# Editing a nanobody interface, one trial at a time

## The starting design and how it sits

The target is a CRISPR-associated protein from Bacillota; the sequence shown may be only one domain of it.

Target sequence: MLLNCSNHPNDSWGPAQLEAAGEYGEVIDLPFPQVDPRLDSDQLQVLVREYARRIEAMKPTAVMAAGEFTFLFMLVNRLLRDGVKVICACSKRDTVEKRLPDGSSEKKSIFVFERFREYQLPD

The binder is a nanobody, a single antibody domain that reaches its target mainly through three loops, CDR1, CDR2 and CDR3.

Starting design: QVQLVESGGGLVQAGGSLRLSCAASGSTFIIFSRGWYRQAPGKQRELVAAIYLEELTLYADSVKGRFTLSRDNAKNTVYLQMNSLKPEDTAVYYCNVASWEQYWGQGTQVTVSS

Predicted complex (target, then binder):
């Protein structure tokens, strides 16, 4: 299964993203934490260790991870070190026009899913 | 879809104690943190105490040693025991749960008279 560790539940994903997720199996949501800015790095290590333990116990095929930078950095590094595949959804900004009742147009930005990309440690 | 029911606020003299309760229901998501915030008139809402993943409890410096956060998982309830209350603790206290979003109770007034 694909473990969705982000702030967007899988029922909000578009068809292209759901189709791409099918490579990994069923999508299970596990929210990315709301990280309190008062926590220091040593406290984050405690929470990252516990969250990684819970993730690994679910034995996912891959983990899709996105969220607060410092927790994310520690979590991804720990999961990769433990042999877990970690991916991110890559999207592009697109502009669509919305026709208003008065006949005019409004331009609106949306994010269009392109692919999943694997997190990797650098050389 | 988390509903939070708060209780336990009121008026107390300085040096007294109160115990706040927050019962949560309706959740199907994993809860990352549970706790209490407070807001005094004209001030920003501030963290009082929160427990994260049942592993880490954080207290505001102003309440350390006086307030204790605890939980009863069977009742899906968190408690805030407030001892040695000061007039500066006067505020509306809000129960908070964080998962996909932050969920808030309606708030309960705590008033500490000198």

Residues are numbered sequentially along each chain. Every structure and outcome here is calculated, not measured, and whether any of these designs really binds is unknown.

In the predicted starting complex, W100 in CDR3 sits among the target's loop residues S6, N7, H8, P9 and P31 and strand residue D29, and its backbone hydrogen-bonds to target Q34. In CDR1, I30 touches target L30, and F32 covers P33 and Q34. CDR2 lies over the target's helices: Y52 hydrogen-bonds to D36 and packs against L47, L56 rests on Q43 and L47, and L53 meets Y51 and R54. One contact looks awkward: binder E55 lies close to target E50, and both are negatively charged.

Each trial edits the working design, which changes only when a trial improves on it. Try to guess each answer before reading it.

## Trial 1: F32G and S99F

Q: F32 is an aromatic contact in CDR1, while S99 in CDR3 only grazes target P31 and Q34. What happens if F32 becomes glycine and S99 becomes phenylalanine?

A: The pair is predicted to be damaging, and the working design stays as it is. F32 loses its packing on target P33 and Q34, and the model settles on no reliable placement for either new residue. Glycine has no side chain to cover those residues, which probably hurts, but this trial cannot separate the two edits.

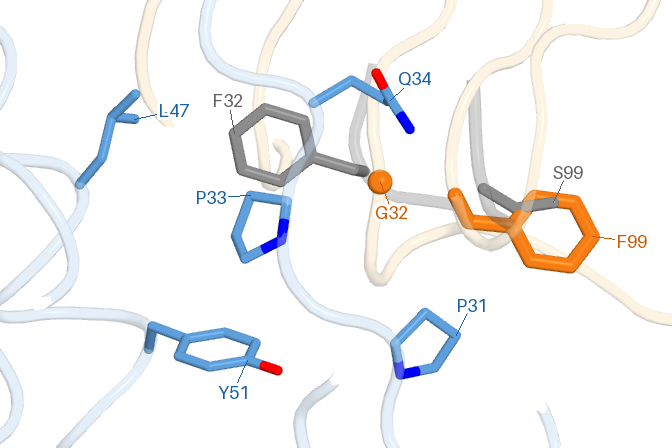
Trial 1, F32G and S99F: old side chains gray, new ones orange, and target residues P31, P33, Q34, L47 and Y51 blue. Dashes in these pictures mark polar contacts in a single prediction; the description keeps to bonds found in a majority of the models.

## Trial 2: Y52W

Q: Y52 in CDR2 both hydrogen-bonds to target D36 and packs on D36 and L47. Can a larger aromatic, tryptophan, stand in for it?

A: The edit is predicted to be tolerated, with about the same result, so Y52 stays in the working design. W52 gives up the hydrogen bond but still packs on D36 and L47, and adds L39. The broad aromatic surface probably makes up for the lost bond. In CDR3, Q102 gains contact with Q34 while W100 loses its backbone hydrogen bond there.

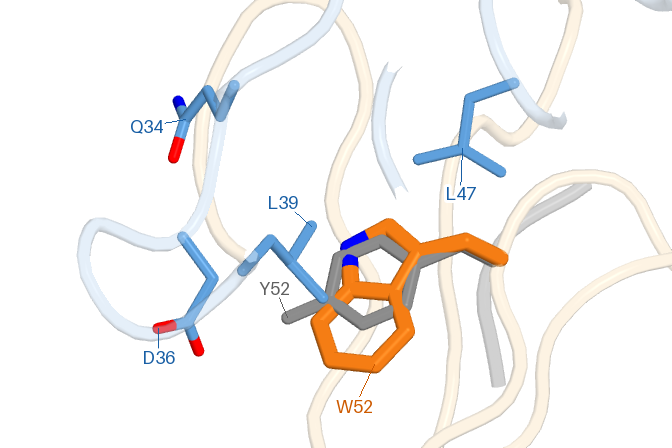
Trial 2, Y52W, with target residues Q34, D36, L39 and L47.

## Trial 3: I30Y and S99Y

Q: I30 packs on target L30, and S99 hardly contributes. What do two tyrosines do here, one in CDR1 and one in CDR3?

A: Together they are predicted to be advantageous, and both enter the working design. Y30 keeps the contact with L30, while Y99 now packs on P31, where the small serine offered little. Framework residue Y37 also gains a hydrogen bond to target R38, and W100 lets go of S6. The added aromatic surface at 99 is a likely contributor, though the edits are not tested apart.

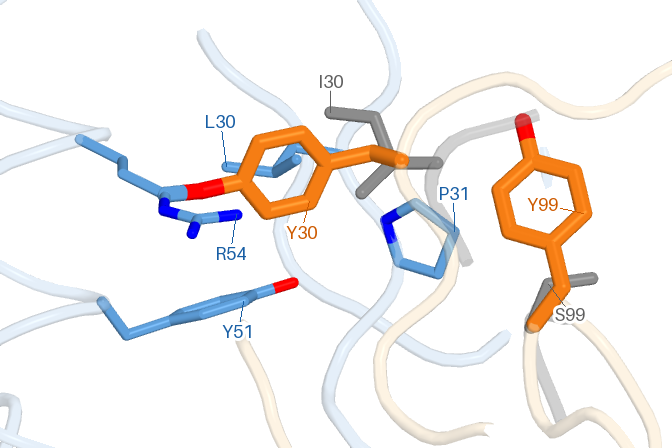
Trial 3, I30Y and S99Y, with target residues L30, P31, Y51 and R54.

## Trial 4: Y30R and L53I

Q: Y30 packs on target L30. L53 in CDR2 now touches L47, E50, Y51 and R54, and its backbone hydrogen-bonds to R54. What if Y30 becomes arginine and L53 becomes isoleucine?

A: This combination is predicted to be damaging, and neither edit is kept. Neither new residue has a dependable modelled position, so the old contacts cannot be counted on. Arginine swaps an aromatic surface for a positive charge beside a greasy leucine, a plausible cost, but the share owed to L53I is unknown.

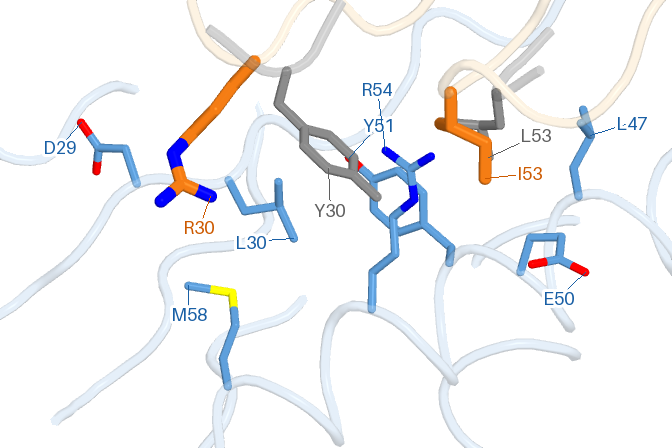
Trial 4, Y30R and L53I, with target residues D29, L30, L47, E50, Y51, R54 and M58.

## Trial 5: Y30V

Q: Does position 30 need an aromatic ring, or will a small hydrophobic valine do?

A: Valine is predicted to be tolerated, neither better nor worse in any clear way, and the working design keeps Y30. V30 still packs on target L30. The likely reason is that this contact asks for a hydrophobic surface more than for a ring.

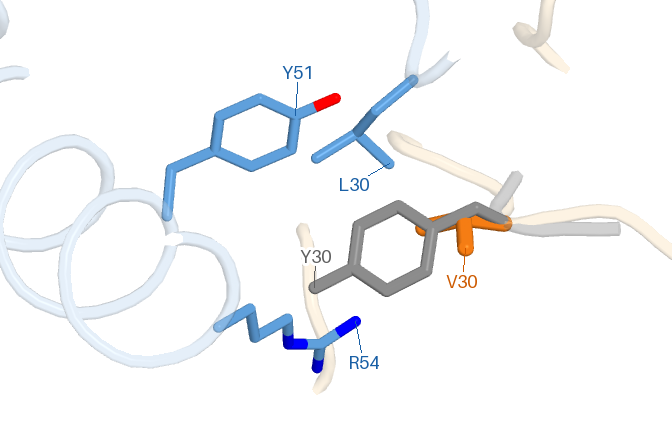
Trial 5, Y30V, with target residues L30, Y51 and R54.

## Trial 6: L53W

Q: L53 already touches several helix residues of the target. Does the much larger tryptophan improve on it?

A: No real change appears: the edit is predicted to be tolerated, and L53 remains. W53 keeps E50, Y51 and R54 and reaches P33, but loses L47 and the backbone hydrogen bond to R54. Y30 picks up P31 as well. Gains and losses seem roughly to cancel.

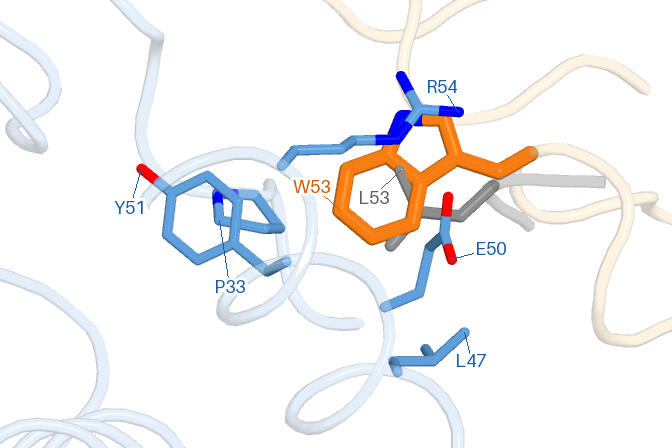
Trial 6, L53W, with target residues P33, L47, E50, Y51 and R54.

## Trial 7: L56D

Q: L56 in CDR2 packs on target Q43 and L47. What does a negatively charged aspartate do in its place?

A: It is predicted to be strongly damaging, so L56 stays. The aspartate has no trustworthy modelled position, and the packing of L56 is no longer assured. A charged side chain is probably a poor partner for the hydrophobic L47.

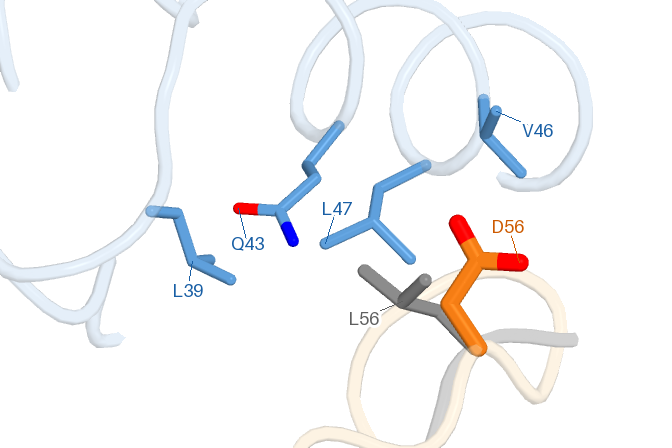
Trial 7, L56D, the variant laid onto the earlier design's pose, with target residues L39, Q43, V46 and L47.

## Trial 8: F32L

Q: F32 now packs on target P33, Q34 and L47. Is leucine, also hydrophobic but without a ring, enough?

A: Leucine is predicted to be damaging here, and the working design keeps F32. The model does not place L32 with confidence, leaving the three contacts in doubt. Since this edit stands alone, it suggests that the aromatic ring itself matters at position 32, not just greasiness.

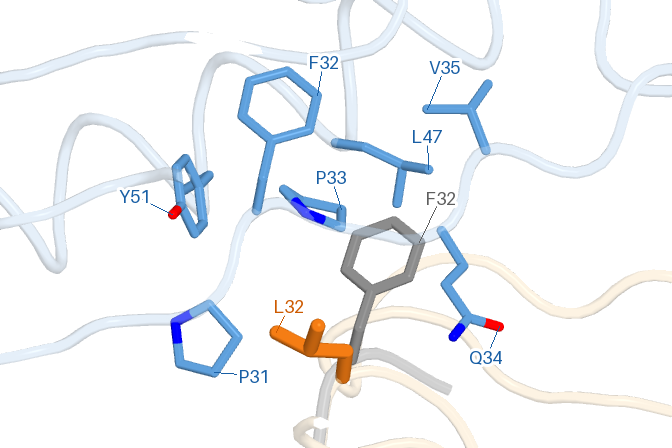
Trial 8, F32L, with target residues P31, F32, P33, Q34, V35, L47 and Y51.

## Trial 9: L53G and E55A

Q: L53 makes several contacts, and E55 packs on target E50 despite the matching charge. What if both side chains are cut back, to glycine and alanine?

A: The pair is predicted to be strongly advantageous, and both edits join the working design. G53 keeps only faint contact with L47 and E50, and A55 has no lasting one. Elsewhere F29 now packs on target L30, and the backbone of E54 hydrogen-bonds to E50. Removing the charge of E55 may help, but E54 now brings its own negative charge near E50, so that reason is partial at best.

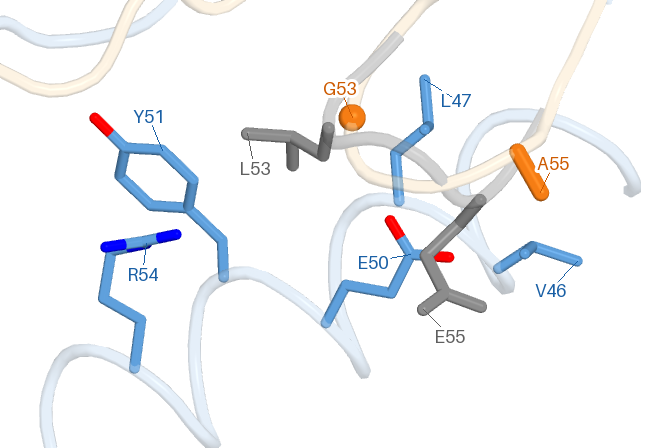
Trial 9, L53G and E55A, with target residues V46, L47, E50, Y51 and R54.

## Trial 10: F29L and Y52M

Q: F29 packs on target D29 and L30, and Y52 holds D36, L39 and L47. Can two flexible, ringless side chains, leucine and methionine, replace them?

A: They are predicted to be strongly damaging together, and the working design is unchanged. L29 has no stable contact with the target. M52 still packs on L39 and L47 but loses D36, both the packing and the hydrogen bond. Losing two aromatic residues at once is the likely problem, though the blame cannot be divided.

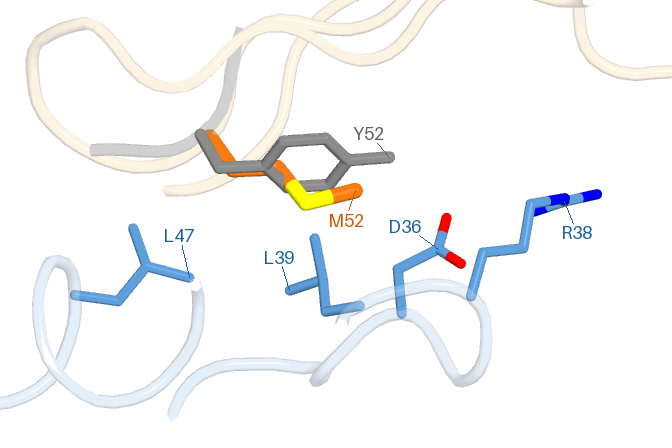
Trial 10, the Y52M edit, with target residues D36, R38, L39 and L47.

## Trial 11: F29Y and W100E

Q: W100 packs on target N7, H8, P9, D29 and P31. What if it becomes glutamate while F29 becomes tyrosine?

A: A strongly damaging effect is predicted, and neither edit is carried forward. E100 keeps N7 and P31 but loses H8, P9, D29 and the backbone hydrogen bond to Q34. Y29 barely meets R54, and F32 loses Y51. New hydrogen bonds from Y99, to the backbones of P31 and Q34, do not rescue the design. Trading a large aromatic for a negative charge near D29 probably counts against it, although F29Y may share the cost.

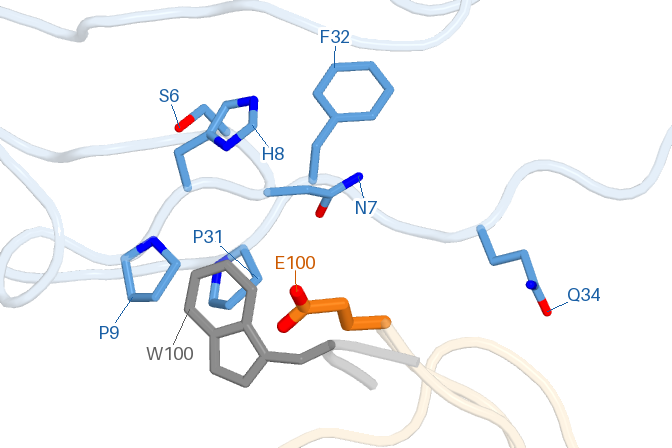
Trial 11, the W100E edit, with target residues S6, N7, H8, P9, P31, F32 and Q34.

## Trial 12: Q102N

Q: Q102 in CDR3 lightly touches target Q34. Does the slightly shorter asparagine matter?

A: Hardly: the edit is predicted to be tolerated, and Q102 stays. N102 keeps the same light touch on Q34, though F29 loses its packing on L30. The two side chains are both polar amides, which probably explains the small effect.

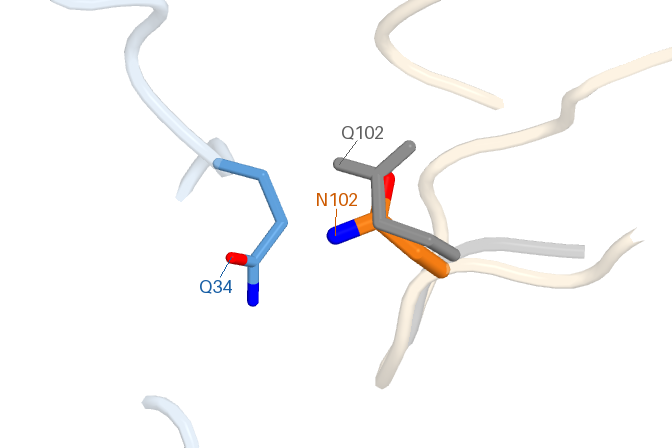
Trial 12, Q102N, with target residue Q34.

## Trial 13: G53Q

Q: G53 leaves space near target L47 and E50. Would a long polar glutamine use it well?

A: On the contrary, glutamine is predicted to be strongly damaging, and G53 is kept. Q53 does gain a hydrogen bond to the backbone of target L47 and packs on Y51, while A55 now packs on E50. Yet F29 loses target L30, binder L47 loses target R38, and Y52 loses its packing on D36. The bulk of glutamine may disturb these neighbors, at a cost greater than its own contacts repay.

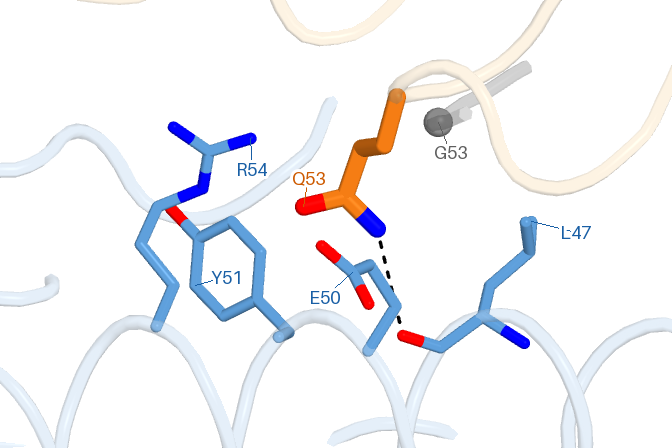
Trial 13, G53Q, with target residues L47, E50, Y51 and R54.

## Trial 14: T28I and F29I

Q: T28 has no steady target contact, while F29 packs on target D29 and L30. What do two isoleucines do at these CDR1 positions?

A: Both enter the working design, because the pair is predicted to be advantageous. The contacts do not show why: I28 still has no steady partner on the target, I29 keeps D29 but not L30, and F32 loses Y51. The credit cannot be split between the edits.

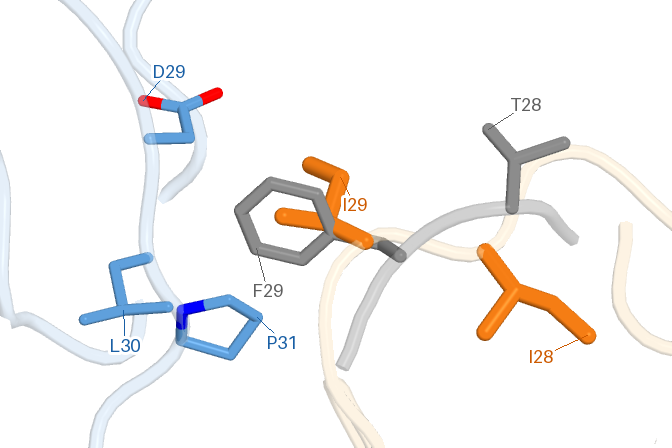
Trial 14, T28I and F29I, with target residues D29, L30 and P31.

## Trial 15: R34M

Q: R34 in CDR1 has no steady contact with the target. Does replacing its positive charge with methionine's uncharged side chain change anything?

A: It does: the edit is predicted to be advantageous, and M34 joins the working design. M34 makes no steady target contact either, so the interface does not explain the gain. An indirect effect through the binder itself is possible, but unproven.

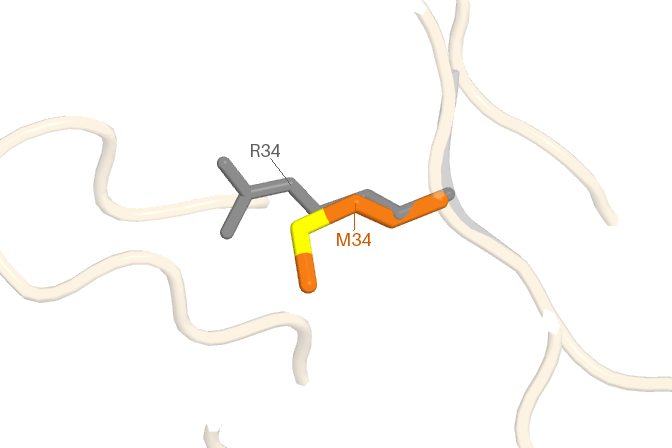
Trial 15, R34M, with no target residue close enough to be drawn.

## Trial 16: I29F and Y52D

Q: I29 now packs on target D29, L30 and P31, and Y52 still holds D36, L39 and L47. What if I29 returns to phenylalanine and Y52 becomes aspartate?

A: The two edits are predicted to be strongly damaging, and the working design keeps I29 and Y52. Neither replacement gets a reliable modelled placement. Aspartate loses the aromatic surface and puts a negative charge near target D36, a likely source of trouble. Still, the edits are not separated.

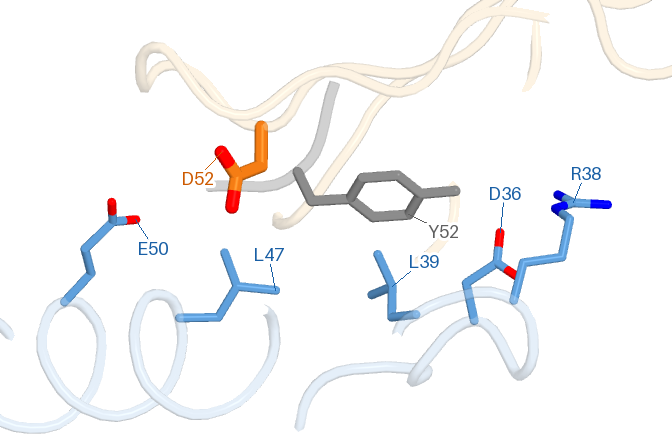
Trial 16, the Y52D edit, the variant laid onto the earlier design's pose, with target residues D36, R38, L39, L47 and E50.

## The final design

The overall best is the working design left after R34M. It carries T28I, F29I, I30Y, R34M, L53G, E55A and S99Y, and together these are predicted to be strongly advantageous over the start.

Final design: QVQLVESGGGLVQAGGSLRLSCAASGSIIYIFSMGWYRQAPGKQRELVAAIYGEALTLYADSVKGRFTLSRDNAKNTVYLQMNSLKPEDTAVYYCNVAYWEQYWGQGTQVTVSS

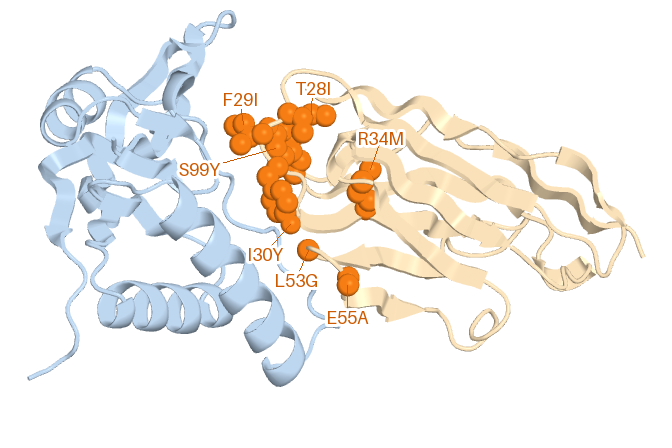
The whole final complex, target pale blue and binder pale orange, with side chains that differ from the start as orange spheres.

## What this target wants from a binder

The predictions favor large aromatic residues at the center. F32 covers target P33, Q34 and L47, and even leucine falls short there. W100 fills the pocket-like cluster of N7, H8, P9, D29 and P31; its only replacement, glutamate, fares badly, though alongside another edit. Position 52 accepts tyrosine or tryptophan, while methionine and aspartate appear only in pairs that do badly.

Around these, hydrophobic side chains serve well. L56 should stay greasy against target L47, and aspartate there is a clear thing to avoid. Position 30 accepts isoleucine, tyrosine or valine; arginine is doubtful, having been tried only with L53I. Y99 is favored for its packing on P31, though it arrives together with I30Y. At position 102, either polar amide will do beside Q34.

More contact is not always better. With A55 in place, G53 is favored over glutamine despite glutamine's extra contacts. Near target E50, dropping the negative charge of E55 looks sensible, but it is never tested apart from L53G. In the final model, E54 sits close to E50 too, yet also forms a salt bridge with target R53, so its net effect is unclear.

Finally, the gains from R34M and from the T28I and F29I pair are not explained by the contacts. The predictions favor keeping them, and favor looking beyond the interface when choosing what to edit.